Designing a nanobody against a Chamaesiphon STAS domain

A loop arginine stood out in an otherwise helical site on this target, a STAS domain-containing protein from an unclassified Chamaesiphon. The helices around it presented hydrophobic side chains mixed with more positive charges.

Target sequence: MAAPLKIIKPAGRIDSVKANELCNQVSALLATGNNQVLLDMTDVCSIDSSGLSALIIALKMLRTAGGNLYLCSIAAPVRDLLNLTRMDRLFEQPQDSQFEHDRQDTKYSGLKSC

Starting nanobody (VHH): QVQLQESGGGLVQAGGSLRLSCAASGSDDVIIAMGWYRQAPGKEREFVAGINILGGTKYADSVKGRFTISRDNAKNTVYLQMNSLKPEDTAVYYCAVSLDLDMLDIPESEEGYDYWGQGTQVTVSS

Backbone model:
């Protein structure tokens, strides 16, 4: 049975301000019964330690609710930082058969592009 | 399977210092939390300190201000710097780790830690 997938698309540098916004957005989605979230990183150029912490906290929030956080379209600087810290291993890739999109977005079969 | 190797225990006079180390190996998975517990003879094992992958820490009240936990994520190693040691700190100290994301909260309960070291003796003489 496919679950609805909600998409958050941050932009620019994910610093402490954007980190708080991300966690607030995930909290709001959880409050409305949504626990499957895709973070579209297409427009993200960099991430600092606050941003990294927010990714992990958001992942925990969603998994505690029985859901998951997925990342896609990760640019090299961000991907390299995730690999250096081993945090890339925490994130699963979505499969098309697992999720129903809100029908607003093109389905993706892999994490590298949304 | 995660394998844990503790080191750094020994005999020290009251007021002295020791540094414990625990290296984790045998798994490519991310270690979410690492902690130290201790057990004195005839007592239950108790939480000492914990640290998560993000650098968040928690300490038992009895060691706060004297002990400092740290970790090296690249080496999968946790450290416990123990200063101002007291005879009451005498115990076998155990390293524990968890791969479970829920352990970001660093609960004091042992239930979330699935992998444990063999323990290292710390003896503080008066």
């Amino acid at each position: 049975m496919a679950a609805p997938l909600k998409i958050i698309k941050p932009a620019g540098r994910i610093d402490s301000v954007k980190a708080n916004e991300l966690c607030n957005q995930v909290s709001a989605l959880l409050a409305t019964g949504n626990n499957q979230v895709l973070l579209d990183m297409t427009d993200v150029c960099s991430i600092d330690s606050s941003g990294l912490s927010a990714l992990i906290i958001a992942l925990k929030m969603l998994r505690t609710a029985g859901g998951n956080l997925y990342l896609c379209s990760i640019a090299a600087p961000v991907r390299d930082l995730l690999n250096l810290t081993r945090m890339d291993r925490l994130f699963e890739q979505p499969q098309d058969s697992q999720f129903e999109h809100d029908r607003q977005d093109t389905k993706y079969s892999g994490l590298k592009s949304c | 399977q995660v394998q844990l190797q503790e080191s750094g225990g020994g005999l020290v006079q009251a007021g002295g210092s020791l540094r414990l180390s625990c290296a984790a190996s045998g798994s490519d998975d991310v270690i979410i939390a690492m902690g130290w517990y201790r057990q004195a003879p005839g007592k239950e094992r108790e939480f000492v300190a914990g640290i998560n992958i993000l650098g968040g820490t928690k300490y038992a009240d009895s060691v706060k201000g004297r002990f400092t936990i740290s970790r090296d994520n690249a080496k999968n190693t946790v450290y416990l710097q123990m200063n101002s040691l007291k005879p009451e700190d005498t115990a076998v100290y155990y390293c524990a780790v968890s791969l479970d994301l829920d352990m970001l909260d660093i609960p004091e309960s042992e239930e979330g830690y699935d992998y444990w070291g063999q323990g290292t003796q710390v003896t503080v003489s008066s």

All structures and effects on binding here were computed rather than measured, with each call resting on a model's assessment of the interface. Numbering is sequential along each chain and follows no antibody scheme.

In the starting model, the binder's CDR1 placed V30 against target R89 and L90, while D28 made a backbone hydrogen bond to R89. In CDR2, I53 rested on target M87, and L54 on target S53 and I56. Framework A74 made a backbone hydrogen bond to the target's loop arginine, R86. CDR3 gathered L101, L104 and D105 around target K60. Every mutation below was made in the binder, on the current lead, which at first was this starting design.

1. V30N+D105Y replaced the valine lying against target R89 and L90 and the aspartate salt-bridged to target K60. The mutant's predicted binding was greatly diminished. It could not be placed confidently, so its contacts were unknown. Tyrosine cannot form that salt bridge and asparagine is less hydrophobic than valine, so either could have contributed.

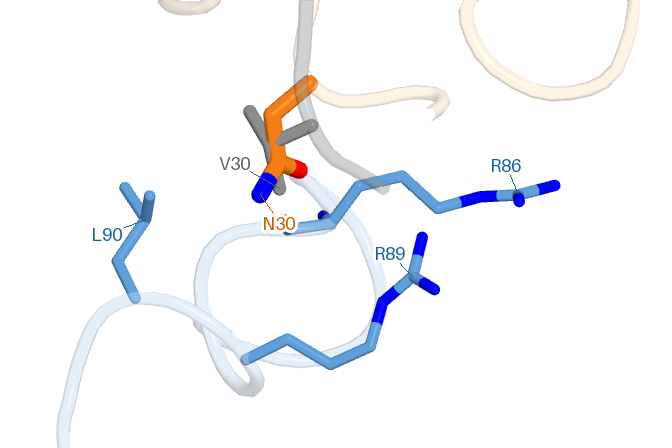
V30N near target R86, R89 and L90, with the old side chain gray, the new one orange and target residues blue. Here and below, any dashes link polar atoms that lie close in one sampled model; a bond that most other predictions lack is treated as absent in the text.

2. V30Y+L104E changed the same valine and the CDR3 leucine touching target I56 and K60. For binding, the pair was predicted to be far inferior to the current lead. No reliable arrangement emerged. Glutamate might seem a good partner for lysine, but putting a charge against I56 was plausibly costly, and tyrosine may have crowded position 30.

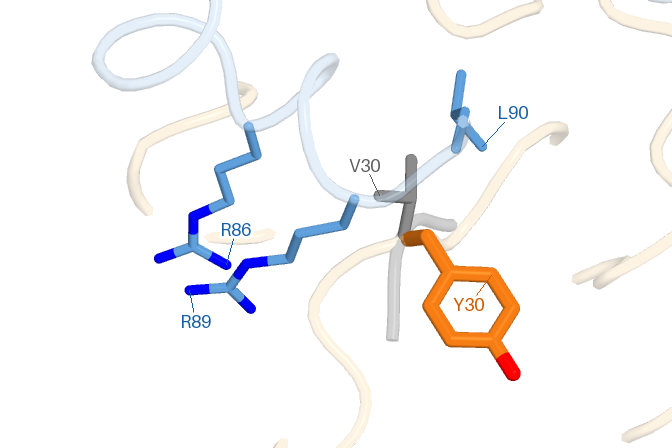
V30Y overlaid on the earlier pose, beside target R86, R89 and L90.

3. I32F+L101R+L104S altered an isoleucine grazing target L90 and two leucines, one against target L59 and K60, the other against I56 and K60. The model classed this variant as strongly affinity-lowering and found no dependable pose. Arginine may have been repelled by the basic helix, and serine offered little hydrophobic surface, but the three effects could not be separated.

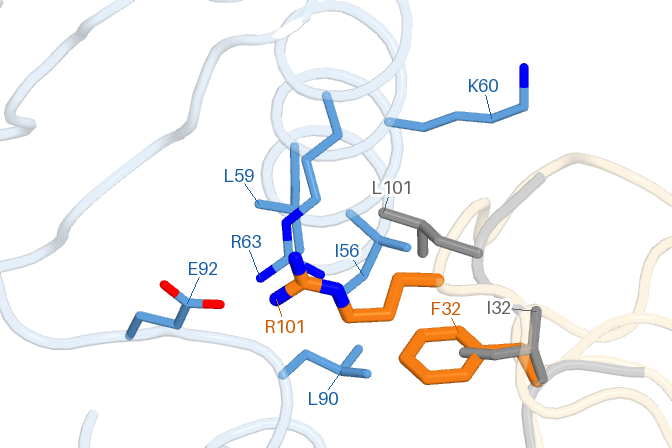
L101R and I32F on the earlier pose, with target residues including L59, K60, R63 and L90.

4. V30I+D105G again changed the valine beside target R89 and L90 and the acid paired with target K60. Afterwards, the binder was expected to bind much more loosely. Its placement was uncertain. Glycine removed the charge and may have loosened CDR3, although the extra carbon at position 30 could also have mattered.

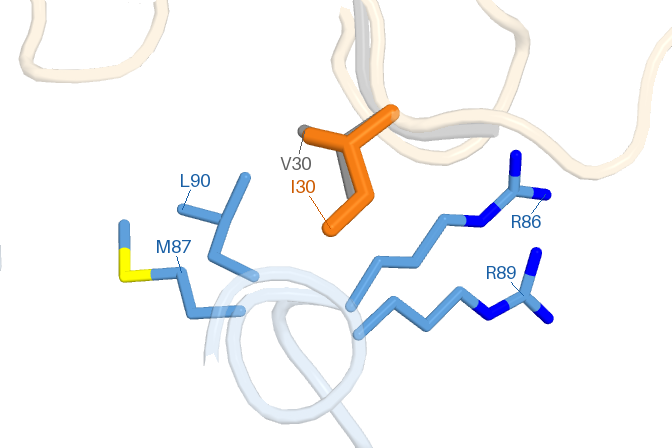
V30I superimposed on the earlier pose, near target R86, M87, R89 and L90.

5. D102H+D105Q replaced two CDR3 aspartates, the first only brushing target K60 and T64, the second bridging to K60. Mutated this way, the binder was predicted to bind far less strongly, and no trustworthy contacts could be read. Glutamine can hydrogen bond but is neutral, so the result suggested that this loop benefited from negative charge near the lysine.

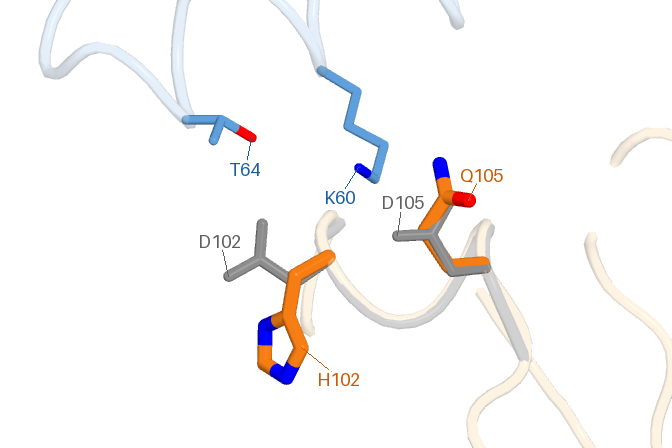
D102H and D105Q on the earlier pose, with target K60 and T64.

6. D29E+V30S+L99F changed the valine against target R89 and L90, plus two residues with no consistent target contact. According to the model, this greatly enhanced binding, and the candidate became the current lead. S30 hydrogen bonded to the backbone of target R86 while still touching L90. E29 only grazed target R89, and F99 made no lasting contact. Elsewhere, binder D28 gained a salt bridge to R89, and framework N76 settled against R86. A small hydroxyl side chain plausibly let CDR1 fit the target loop better, though serine was not tested alone.

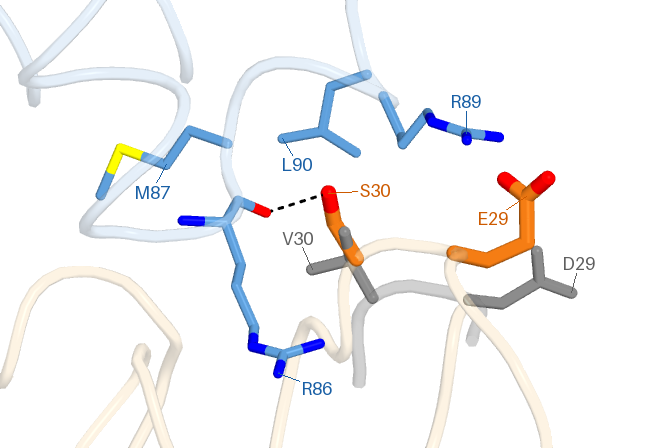
V30S and D29E beside target R86, M87, R89 and L90.

7. D28T+L101S replaced the aspartate now bridging to target R89 and the leucine that, in this lead, touched target L59, K60 and R63. Computed binding for the mutant was sharply diminished, with no well-defined pose. Losing a charge pair in CDR1, hydrophobic cover in CDR3, or both could account for that.

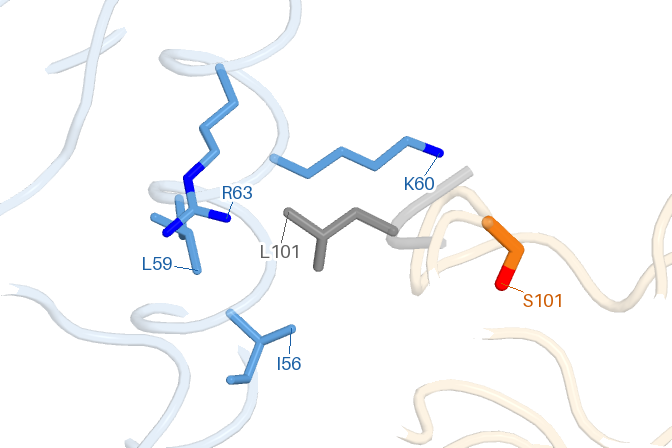
L101S overlaid on the earlier pose, near target I56, L59, K60 and R63.

8. D28Y+L54T+D102W changed the acid paired with target R89, the CDR2 leucine on target S53 and I56, and an aspartate skimming target K60. In predicted binding, the result was far inferior to the current lead. The model settled on no convincing complex. Two negative charges were gone and threonine probably covered I56 poorly, but tryptophan's bulk was another possible cause.

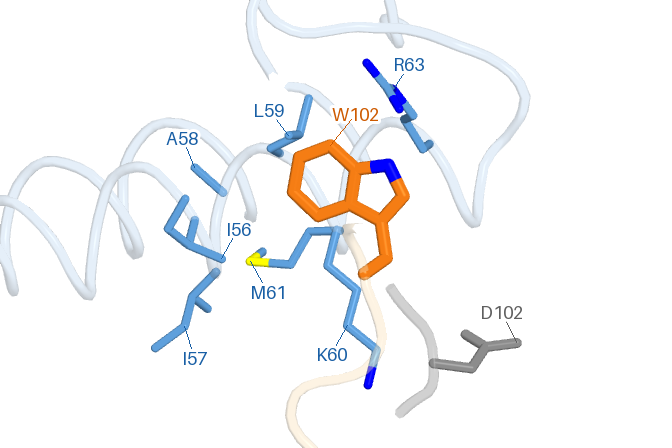
D102W on the earlier pose, alongside target I56 through M61 and R63.

9. P107D+G112A altered two CDR3 residues that had no regular contact with the target. The variant was computed to be affinity-enhancing and became the current lead, keeping the mutations from candidate 6. Neither new residue made a steady contact either, so direct contacts did not explain the gain. Alanine may have restrained the loop, or the added acid may have suited the basic site from a distance.

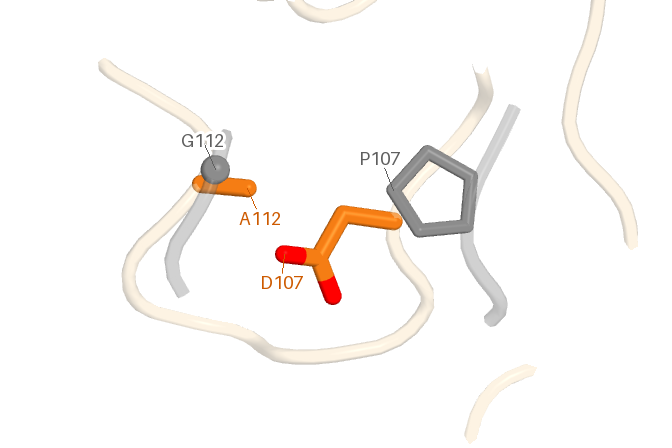
P107D and G112A, with no target residue near enough to draw.

10. E29W+D105W replaced two acids that both formed salt bridges in the current lead, E29 with target R89 and D105 with target K60. After these mutations, the binder was expected to bind far more loosely. No credible pose was found. Tryptophan can stack against positive side chains, but here that apparently did not make up for the charge pairs.

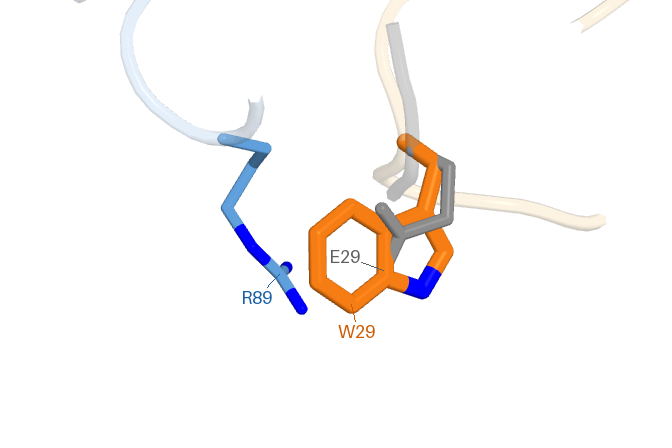
E29W superimposed on the earlier pose, next to target R89.

11. L101V+L104I exchanged the leucines touching target L59 and K60, and I56 and K60, respectively. With these swaps, the binder was predicted to bind much less strongly. V101 still touched L59 and K60 and also reached target R63, while I104 kept I56 but lost K60. Binder N73 gained a hydrogen bond to the backbone of target T85. These contacts hardly explained so large a drop. Both replacements branch next to the backbone, which may have strained CDR3 or worsened its fit.

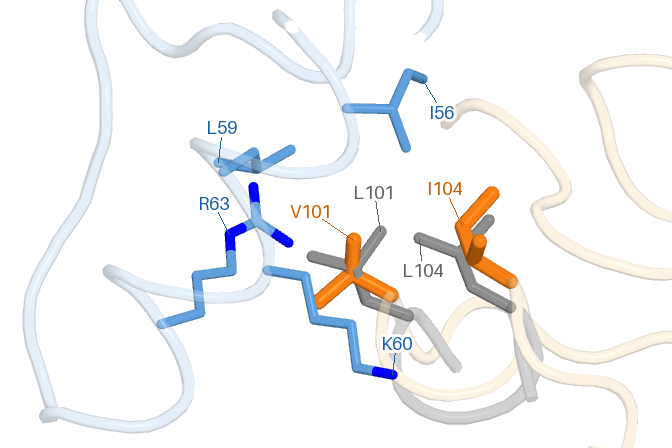
L101V and L104I with target I56, L59, K60 and R63.

12. D28F+E29S+S30I replaced both acids bridging to target R89 and the serine that bonded to the target's R86 backbone and touched L90. The model indicated greatly diminished binding and could not position the binder with confidence. None of the new side chains was charged, and isoleucine has no hydroxyl, so CDR1's polar network was presumably lost.

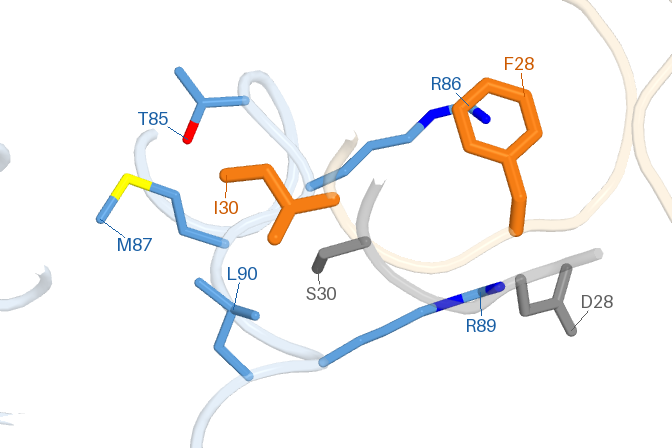
S30I and D28F near target T85, R86, M87, R89 and L90.

13. E29Y+L54E+L101W changed one residue in each CDR: an acid paired with target R89, the leucine on target S53 and I56, and the leucine on target L59 and K60. This mutant's modelled binding was heavily diminished, and its contacts were unresolved. A lost salt bridge, a charge beside I56 and an oversized ring were all plausible causes.

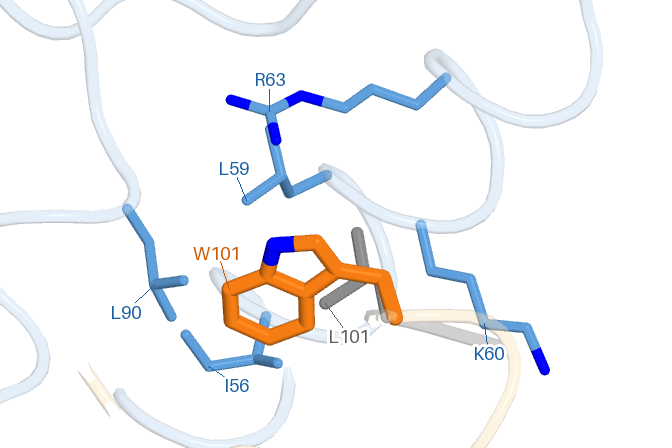
L101W on the earlier pose, with target I56, L59, K60, R63 and L90.

14. E29R+S30I altered the glutamate bridging to target R89 and the serine bonded to the target's R86 backbone. As a binder, the candidate was predicted to be much inferior to the current lead, and it had no reliable pose. Arginine probably repelled R89, while isoleucine could not supply the side-chain hydrogen bond.

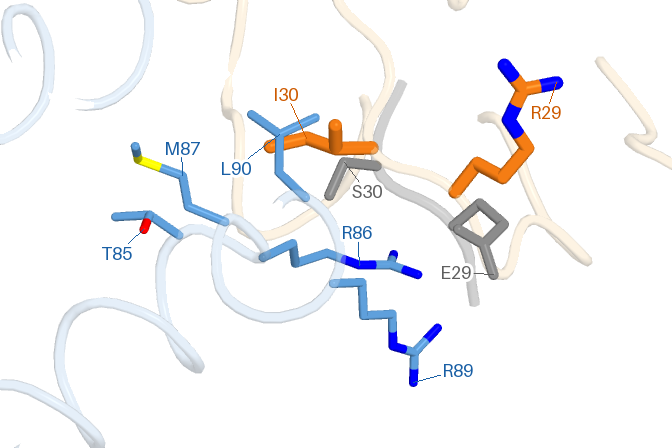
S30I and E29R beside target T85, R86, M87, R89 and L90.

15. D28F+E29P+S30I again replaced the two acids at target R89 and the serine at target R86 and L90. The prediction marked this variant as severely affinity-lowering, leaving its placement in doubt. It lacked the same polar groups as candidate 12, and proline may also have distorted CDR1.

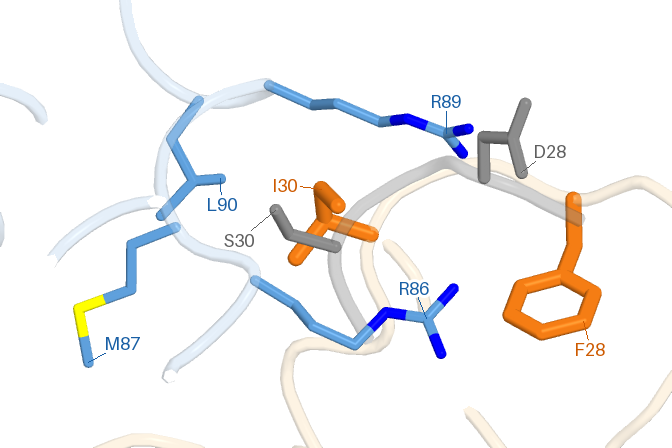
S30I and D28F with target R86, M87, R89 and L90.

16. E29D+S30V restored two starting residues, replacing the glutamate paired with target R89 and the serine bonded to the target's R86 backbone. After this reversion, the binder was expected to bind much more loosely. D29 made no steady contact, V30 lay against target R89 and L90 without the hydrogen bond, and binder I32 lost its packing against L90. Aspartate was probably too short to reach R89. Because F99 remained, the comparison supported the value of E29 and S30 as a pair, without separating them.

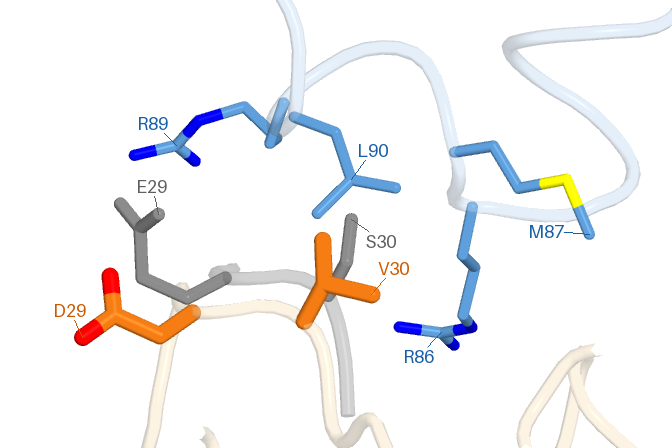
S30V and E29D near target R86, M87, R89 and L90.

The best design overall was candidate 9, carrying D29E+V30S+L99F+P107D+G112A. It was predicted to bind far better than the start, with a confidently modelled interface.

Final sequence: QVQLQESGGGLVQAGGSLRLSCAASGSDESIIAMGWYRQAPGKEREFVAGINILGGTKYADSVKGRFTISRDNAKNTVYLQMNSLKPEDTAVYYCAVSFDLDMLDIDESEEAYDYWGQGTQVTVSS

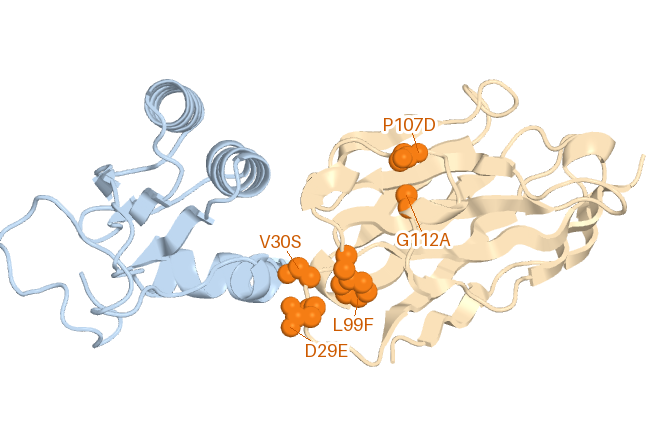
The whole final complex, with the target pale blue, the binder pale orange and side chains that differ from the start as orange spheres.

The predictions favored a binder that met this target's positive charges with acids and covered the hydrophobic residues between them. In CDR1, that meant D28 and the longer E29 pairing with target R89, a small hydrogen-bonding serine at position 30 for the target's R86 backbone, and I32 against target L90. In CDR2, hydrophobic I53 covered target M87, and L54 covered target S53 and I56. Framework N73, A74 and N76 also held the target loop around R86.

In CDR3, the favored arrangement was leucine at 101 and 104, against target I56, L59 and K60, with D105 supplying the salt bridge to K60. D107 and A112 helped as a pair without steady contacts, while the contribution of F99 remained unknown.

The predictions argued against removing the interface acids, putting larger or hydrophobic residues in place of S30, and making the contact leucines polar, charged or aromatic. Even valine and isoleucine together were poor substitutes for the two CDR3 contact leucines. Since every candidate combined mutations, these preferences are firmer for groups of positions than for any single residue.